# Side-chain replacements in a minibinder against a DUF4065 protein

The target is a DUF4065 domain-containing protein from Alphaproteobacteria.

Target sequence: MYDVRAVANFVLDVAEAHGRNVSNLHINKIVYFLHADFLVAFSRPLVTAKIEAWTYGPVFRELYREFREFGDASIVGRARYLDPETGRKKNAEWHFTCEEEEFLRELVRKYVSMTPGALVAQSHIEGGPWDRTWNHETKTNASMKISDEAIKSWYERTVKH

Starting binder sequence: DILDLMRRTYRYVRDSDFDGKKFKPKPIRLVYDEDDDDYYILFESDGEYYAIRLSWDDDDDDYDIYLSRGDKEIRIELR

The predicted pose of the binder on its target:
């Protein structure tokens, strides 16, 4: 599994290479759909970070906090993590395998070309992972956490959509 | 109680193996990130640098625990 900040920096690298700007809302949805697609394709999670159901769709709280200073504006710069050698923050680096990078790069090109609103709408699909969590279909579960099981189960059934 | 959790977590990791080799961890330092309210245990093993991150989850009223090397990360569950 990968650090969500490293995956986000990969998204930013691809977006920049294609002259695209992304906001905090946009990148959270992109990483969510990358994680979902990766779960289906590789049968293992892309990121370790927890996913929460928020008003405007799935969010990685850690990633949202990282880019909070930009509000609704385009992100400038990169996510950072603690360097265990120095004890100081540095830009998170990504090191995907060749197969993983090829898979993710093609998807990032697709998702950065979609509007944030289109991605939000797709994440809200009736009966989907966000929808079931947000509407609390399980009365005994107060958690707004979206599980990898729910994501994989849904997108496996709907892969041809 | 955070110090006790950090000690238990370090002991758990010390007795683990990673990538098929046993750890020989040499602690470097403890770090507190007040912006994110994260605690770190930094260590070195066989020339590689690792971080244990304890991150408070408001919704669960509990710490999430991660072990990382570079961009690779796993979640740890203690008993």

Every structure and effect reported here rests on a computer model's assessment of the interface, not on measurement.

1. What do Y40→M, Y49→K, A51→M and K72→I do to the starting binder? Prediction: the variant is expected to bind far more weakly, so the starting design remains the parent, the best so far. In the binder's central strands, M40 and M51 lie against target L82, but K49 loses the tyrosine's packing on target P84. I72 still meets target Y2. Losing the ring over the proline may matter, though no replacement is isolated.

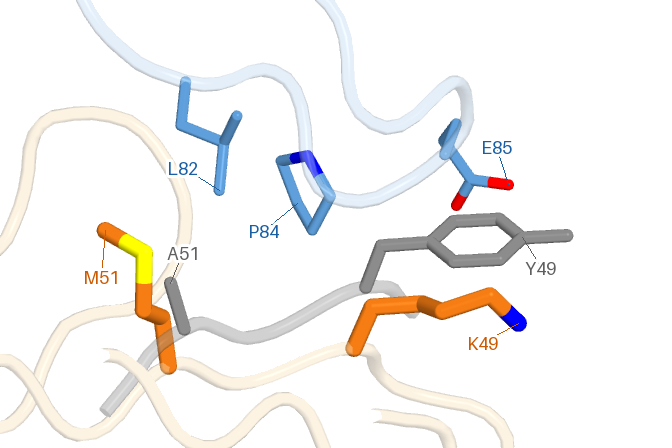
Y49→K and A51→M near target L82, P84 and E85, with old side chains gray, new ones orange and target residues blue. Each close-up shows one of several predicted models, with close polar atoms joined by dashes; the text follows the consensus of the predictions, so the two can differ.

2. How does the binder respond to R29→V and A51→I? Prediction: the pair is computed to be unfavorable and is dropped. I51 reaches target L82 and P84, which alanine could hardly do. In the first strand, however, valine cannot reproduce the arginine's hydrogen bond to the backbone of target T86, a loss that may outweigh the added packing.

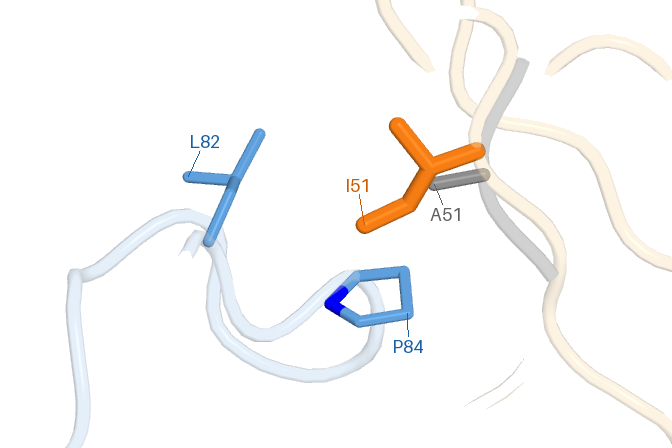
A51→I beside target L82 and P84.

3. What follows from Y40→L, Y49→R, D57→S and I74→M? Prediction: much weaker binding is expected, and the parent stays. The model cannot place this variant reliably, so its contacts are unknown. The replacements remove the tyrosines covering target L82, P84 and E85, along with an aspartate paired with target K50 and K145. Binder I74 only grazed the target.

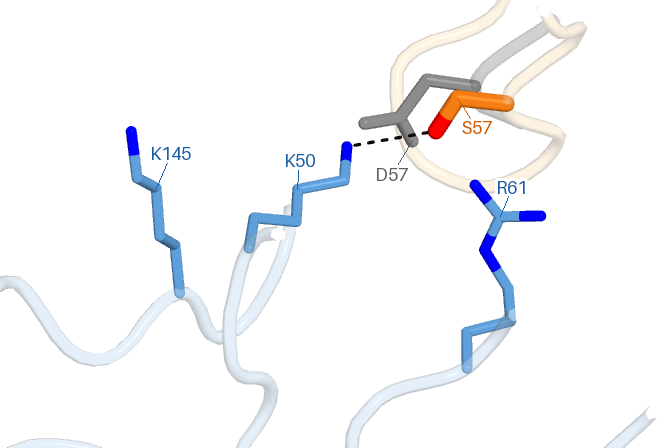
D57→S with target K50, R61 and K145.

4. What is the effect of L42→S, D58→Y, D64→W and D71→W? Prediction: computed binding is about the same, and the parent is retained. S42 gives up packing on target L82 but hydrogen-bonds to the backbone of P84. W64 exchanges a salt bridge to target K50 for packing on K50 and K145. In a binder loop, W71 rests against target Y2, E93 and H95, while Y58 finds no stable partner. Gains and losses may cancel.

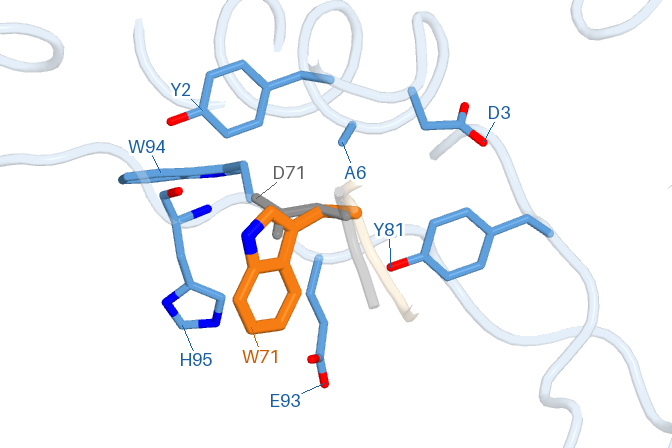
D71→W among target Y2, D3, Y81, E93, W94 and H95.

5. How do I28→L and R53→M fare? Prediction: this variant is predicted to bind more weakly and is set aside. Binder position 28 contributes little contact either way. M53, in the third strand, leans on target R65 in place of the arginine's salt bridge to E62. The binder also shifts, and its D57 loses target K50 and K145, so the cost may come from the altered placement.

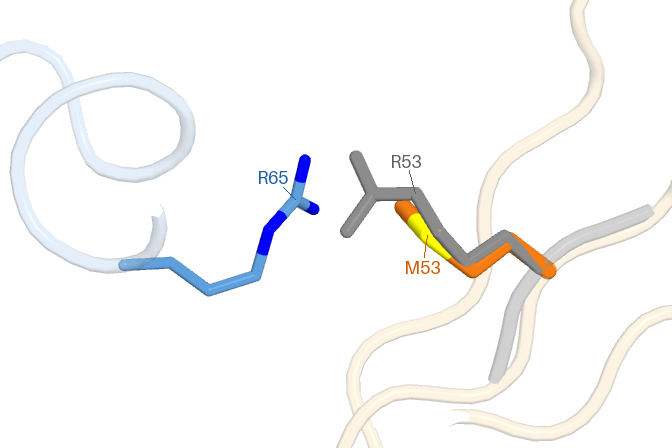
R53→M near target R65, with the old binder laid onto the new pose.

6. What happens with D36→Y and D71→S, both in binder loops? Prediction: the variant is predicted to bind more tightly and becomes the parent. D36 paired with target K89 but sat near the like charge of E66. Tyrosine removes that repulsion, packs on target R65 and E66, and hydrogen-bonds to E66, while binder D38 gains a salt bridge to R65. S71 sheds packing on target Y2, W94 and H95 but keeps the backbone hydrogen bond with D3. The new contacts favor Y36 as the explanation, without proving it.

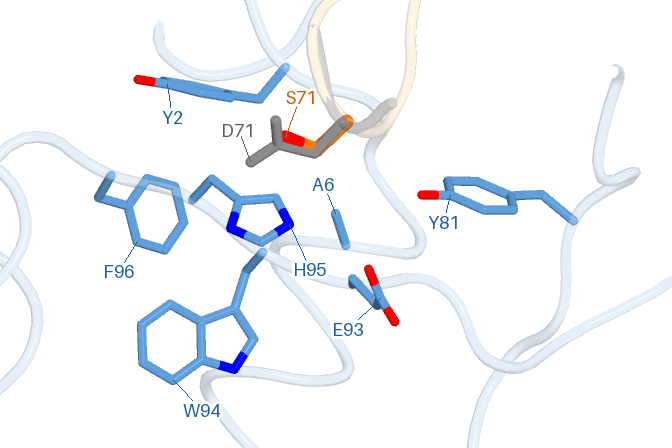
D71→S with target Y2, Y81, E93, W94 and H95.

7. What comes of Y36→D, S71→N, E73→R and I74→V? Prediction: the set is computed to be unfavorable, leaving the parent in place. In the fifth strand, R73 forms salt bridges with target D3 and E62 but approaches the positive R5. N71 adds packing on target Y2, and V74 remains peripheral. D36 recovers target K89 while surrendering the tyrosine's hold on R65 and E66, plausibly the larger effect.

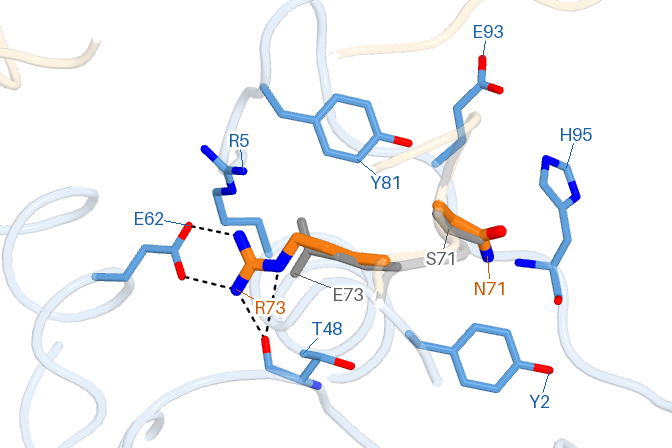
E73→R and S71→N with target Y2, R5, T48, E62 and H95.

8. How do R29→Q, D60→Y, D64→Y and Y66→K affect binding? Prediction: they are computed to be highly unfavorable and are discarded. No dependable arrangement emerges. In the parent, binder D60 and D64 both pair with target K50, Y66 lies on T48 and hydrogen-bonds to E62, and R29 binds the backbone of T86. Removing these side chains together probably leaves too little to anchor the binder.

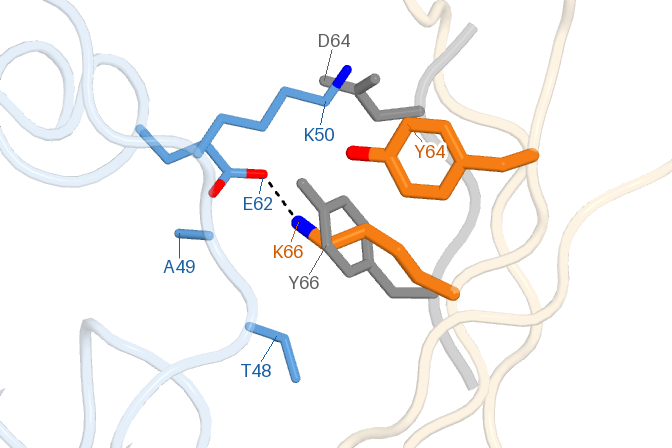
Y66→K and D64→Y with target T48, A49, K50 and E62.

9. What about R29→Q, S55→E, D60→W and K72→Y? Prediction: the variant is expected to bind more weakly, so the parent stands. Q29 loses the hydrogen bond to target T86, and W60 cannot replace the aspartate's salt bridges to K50 and K145. E55 pairs with target R65 but sits close to the acidic E62. Y72 packs on target M1 instead of Y2. The lost polar contacts are a likely cost.

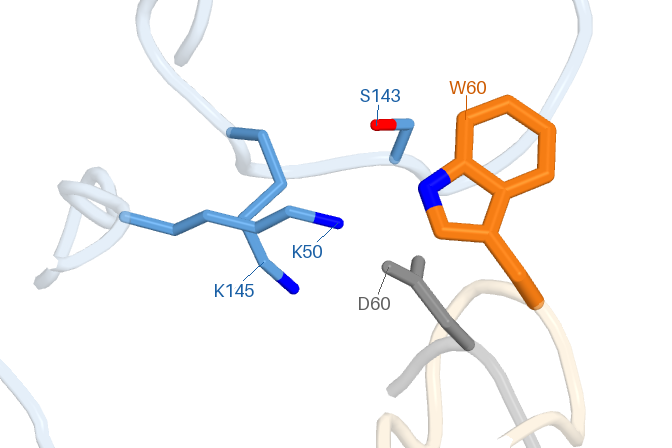
D60→W near target K50, S143 and K145.

10. What do E73→A and I74→L do in the fifth strand? Prediction: computed binding is essentially unchanged, and neither is adopted. Alanine loses the glutamate's hydrogen bond to target T48 but also its repulsion with D3. The backbone hydrogen bond with target M1 survives, suggesting that this position works largely through its main chain. L74, like isoleucine, only brushes the target.

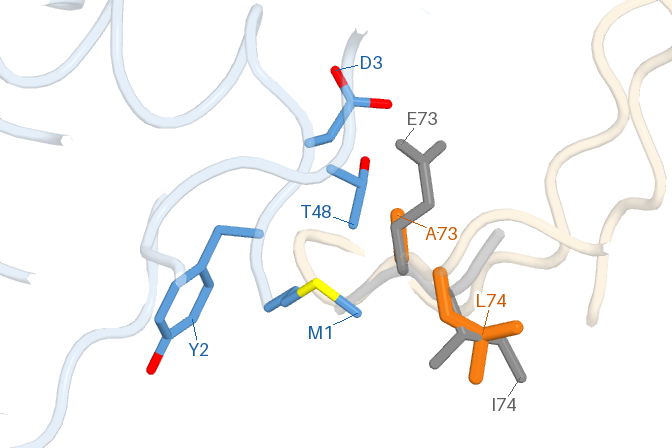
E73→A and I74→L beside target M1, Y2, D3 and T48.

11. What results from D17→T, P27→N, D35→E and Y39→H? Prediction: the set is computed to be favorable, and this variant is the new parent. Of these, only position 35 engages the target, where the longer glutamate forms a salt bridge to K89 that aspartate fell short of. Binder R29 also switches from the backbone of target T86 to those of P84 and E85. The other replacements could act through the binder's own shape, so credit cannot be assigned.

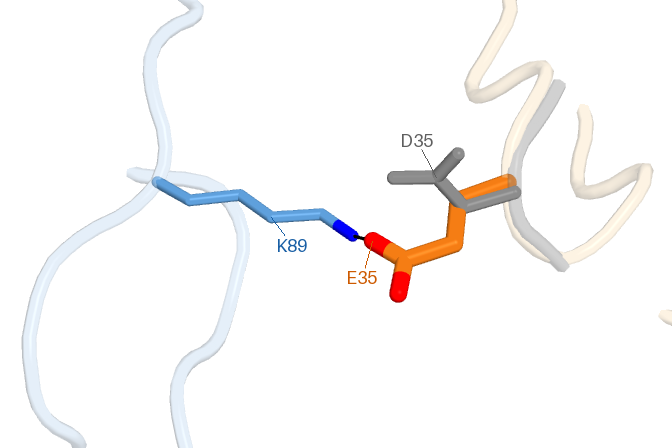
D35→E beside target K89.

12. How does the parent take R29→F and S71→Q? Prediction: it is predicted to bind more weakly with them, and both are left behind. Q71 adds packing on target Y2 and H95 and a hydrogen bond to the H95 backbone. Phenylalanine has no side-chain donor for the backbone of target P84 and E85, and makes no lasting contact. Losing the arginine again seems the likelier cause.

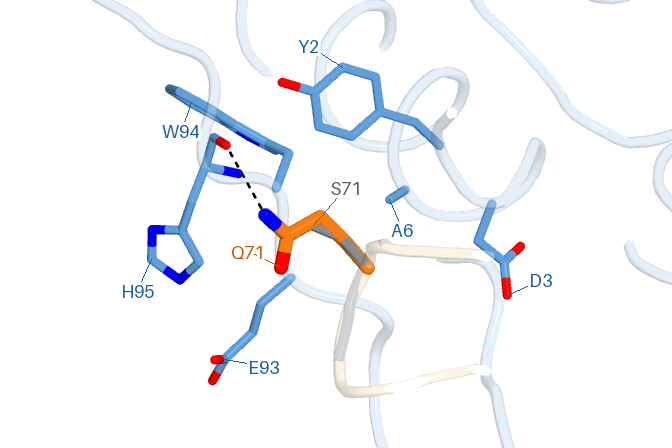
S71→Q with target Y2, D3, E93, W94 and H95.

13. What is the outcome of R53→I and I74→S? Prediction: the computed effect is roughly neutral, so the parent is kept. I53 loses the salt bridge to target E62 but also escapes repulsion from R5 and R65, and S74 stays marginal. Elsewhere, binder D64 gains target R61 while E35 loses K89. Unlike step 5, this suggests that the arginine can be spared.

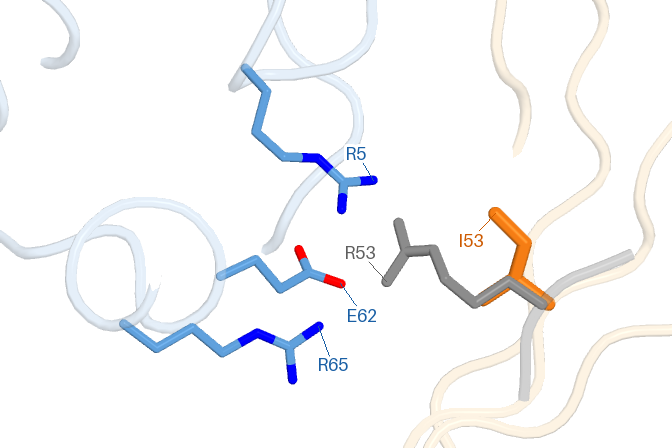
R53→I with target R5, E62 and R65.

14. What do D64→E and Y66→S change in the fourth strand? Prediction: the pair is computed to be unfavorable and is not carried forward. E64 still touches target K50 but no longer forms the salt bridge. S66 is too short to cover target T48 and E62 or keep the hydrogen bond to E62. Either loss could account for the result.

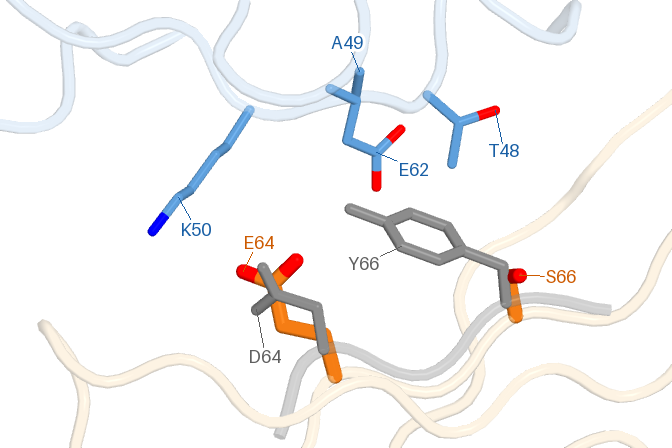
D64→E and Y66→S with target T48, A49, K50 and E62.

15. How do A51→D, D64→Y, Y66→E and S71→V turn out? Prediction: the variant is expected to bind far more weakly, and the parent remains. Its placement is too uncertain to give contacts. Judging from the parent, D51 would put charge beside the nonpolar target P84, Y64 would forfeit the salt bridge to K50, and E66 would face the acidic target E62. V71 sits where the binder backbone meets target D3.

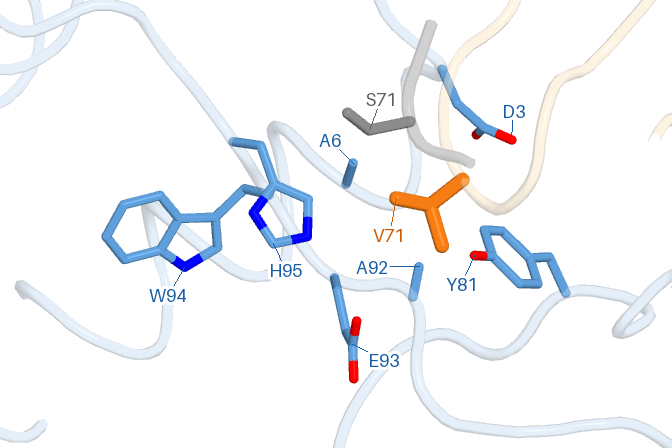
S71→V near target D3, Y81, E93, W94 and H95, with the variant laid onto the earlier design's pose.

16. What is the result of E73→D and R75→Y? Prediction: weaker binding is expected, and both are dropped. D73 keeps a hydrogen bond to target T48 but stays near the acidic D3 and loses the backbone pairing with M1. Y75 makes only glancing contact, whereas arginine bonded to the backbone of target T48 and lay along K50. The fifth strand appears to loosen its grip.

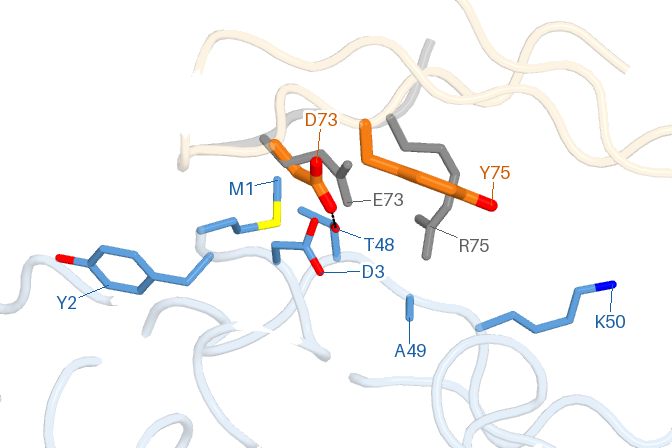
E73→D and R75→Y with target M1, D3, T48 and K50.

17. What happens with R29→K, V31→A, D33→K and Y49→I? Prediction: they are computed to be strongly unfavorable, so the parent is unchanged. K29 keeps the charge but not the hydrogen bonds to target P84 and E85. A31 hardly reaches target L82, and K33 reverses the charge that paired with K89. I49 still packs on target P84 and E85, so the damage may lie mainly in the first strand.

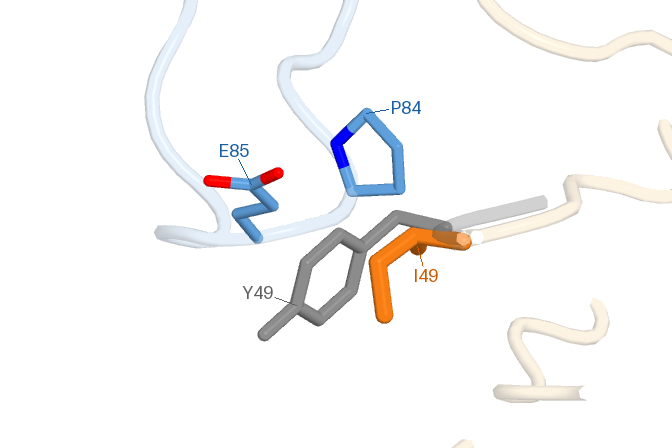
Y49→I beside target P84 and E85.

The best design is the parent from step 11, carrying D17→T, P27→N, D35→E, D36→Y, Y39→H and D71→S. It is predicted to bind far more tightly than the start, with a confidently modelled interface.

Final binder sequence: DILDLMRRTYRYVRDSTFDGKKFKPKNIRLVYDEEYDDHYILFESDGEYYAIRLSWDDDDDDYDIYLSRGSKEIRIELR

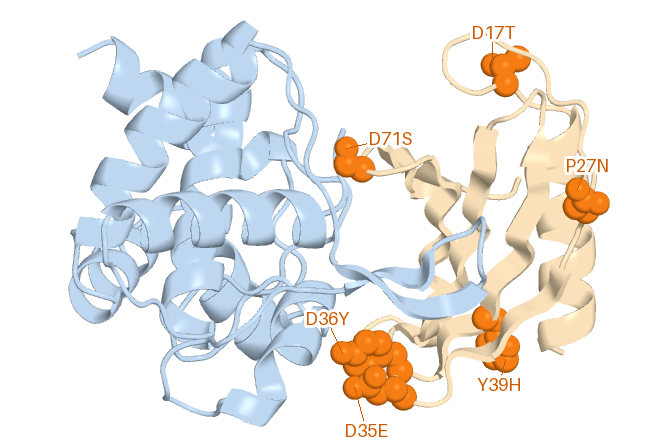
The final complex, with the target pale blue, the binder pale orange and side chains that differ from the start as orange spheres.

The predictions favor nonpolar cover for target L82 and P84, supplied by binder V31, Y40, L42 and Y49, with R29 hydrogen-bonding to the neighboring target backbone. They favor acids facing the target's lysines: D33 and E35 for K89, and D57, D60 and D64 for K50 and K145. Binder Y36 suits target R65 and E66, and binder Y66 suits target T48 and E62, each combining packing with a hydrogen bond. Binder positions 71 and 73 pair through their backbones with target D3 and M1, while R75 holds the backbone of T48. Serine suffices at 71, and binder positions 53, 73 and 74 tolerate some replacements.

The predictions argue against replacing binder R29, Y49 or Y66, enlarging A51, or trading D60 for an aromatic residue. Every variant doing so is computed to bind more weakly, although each carries other replacements too.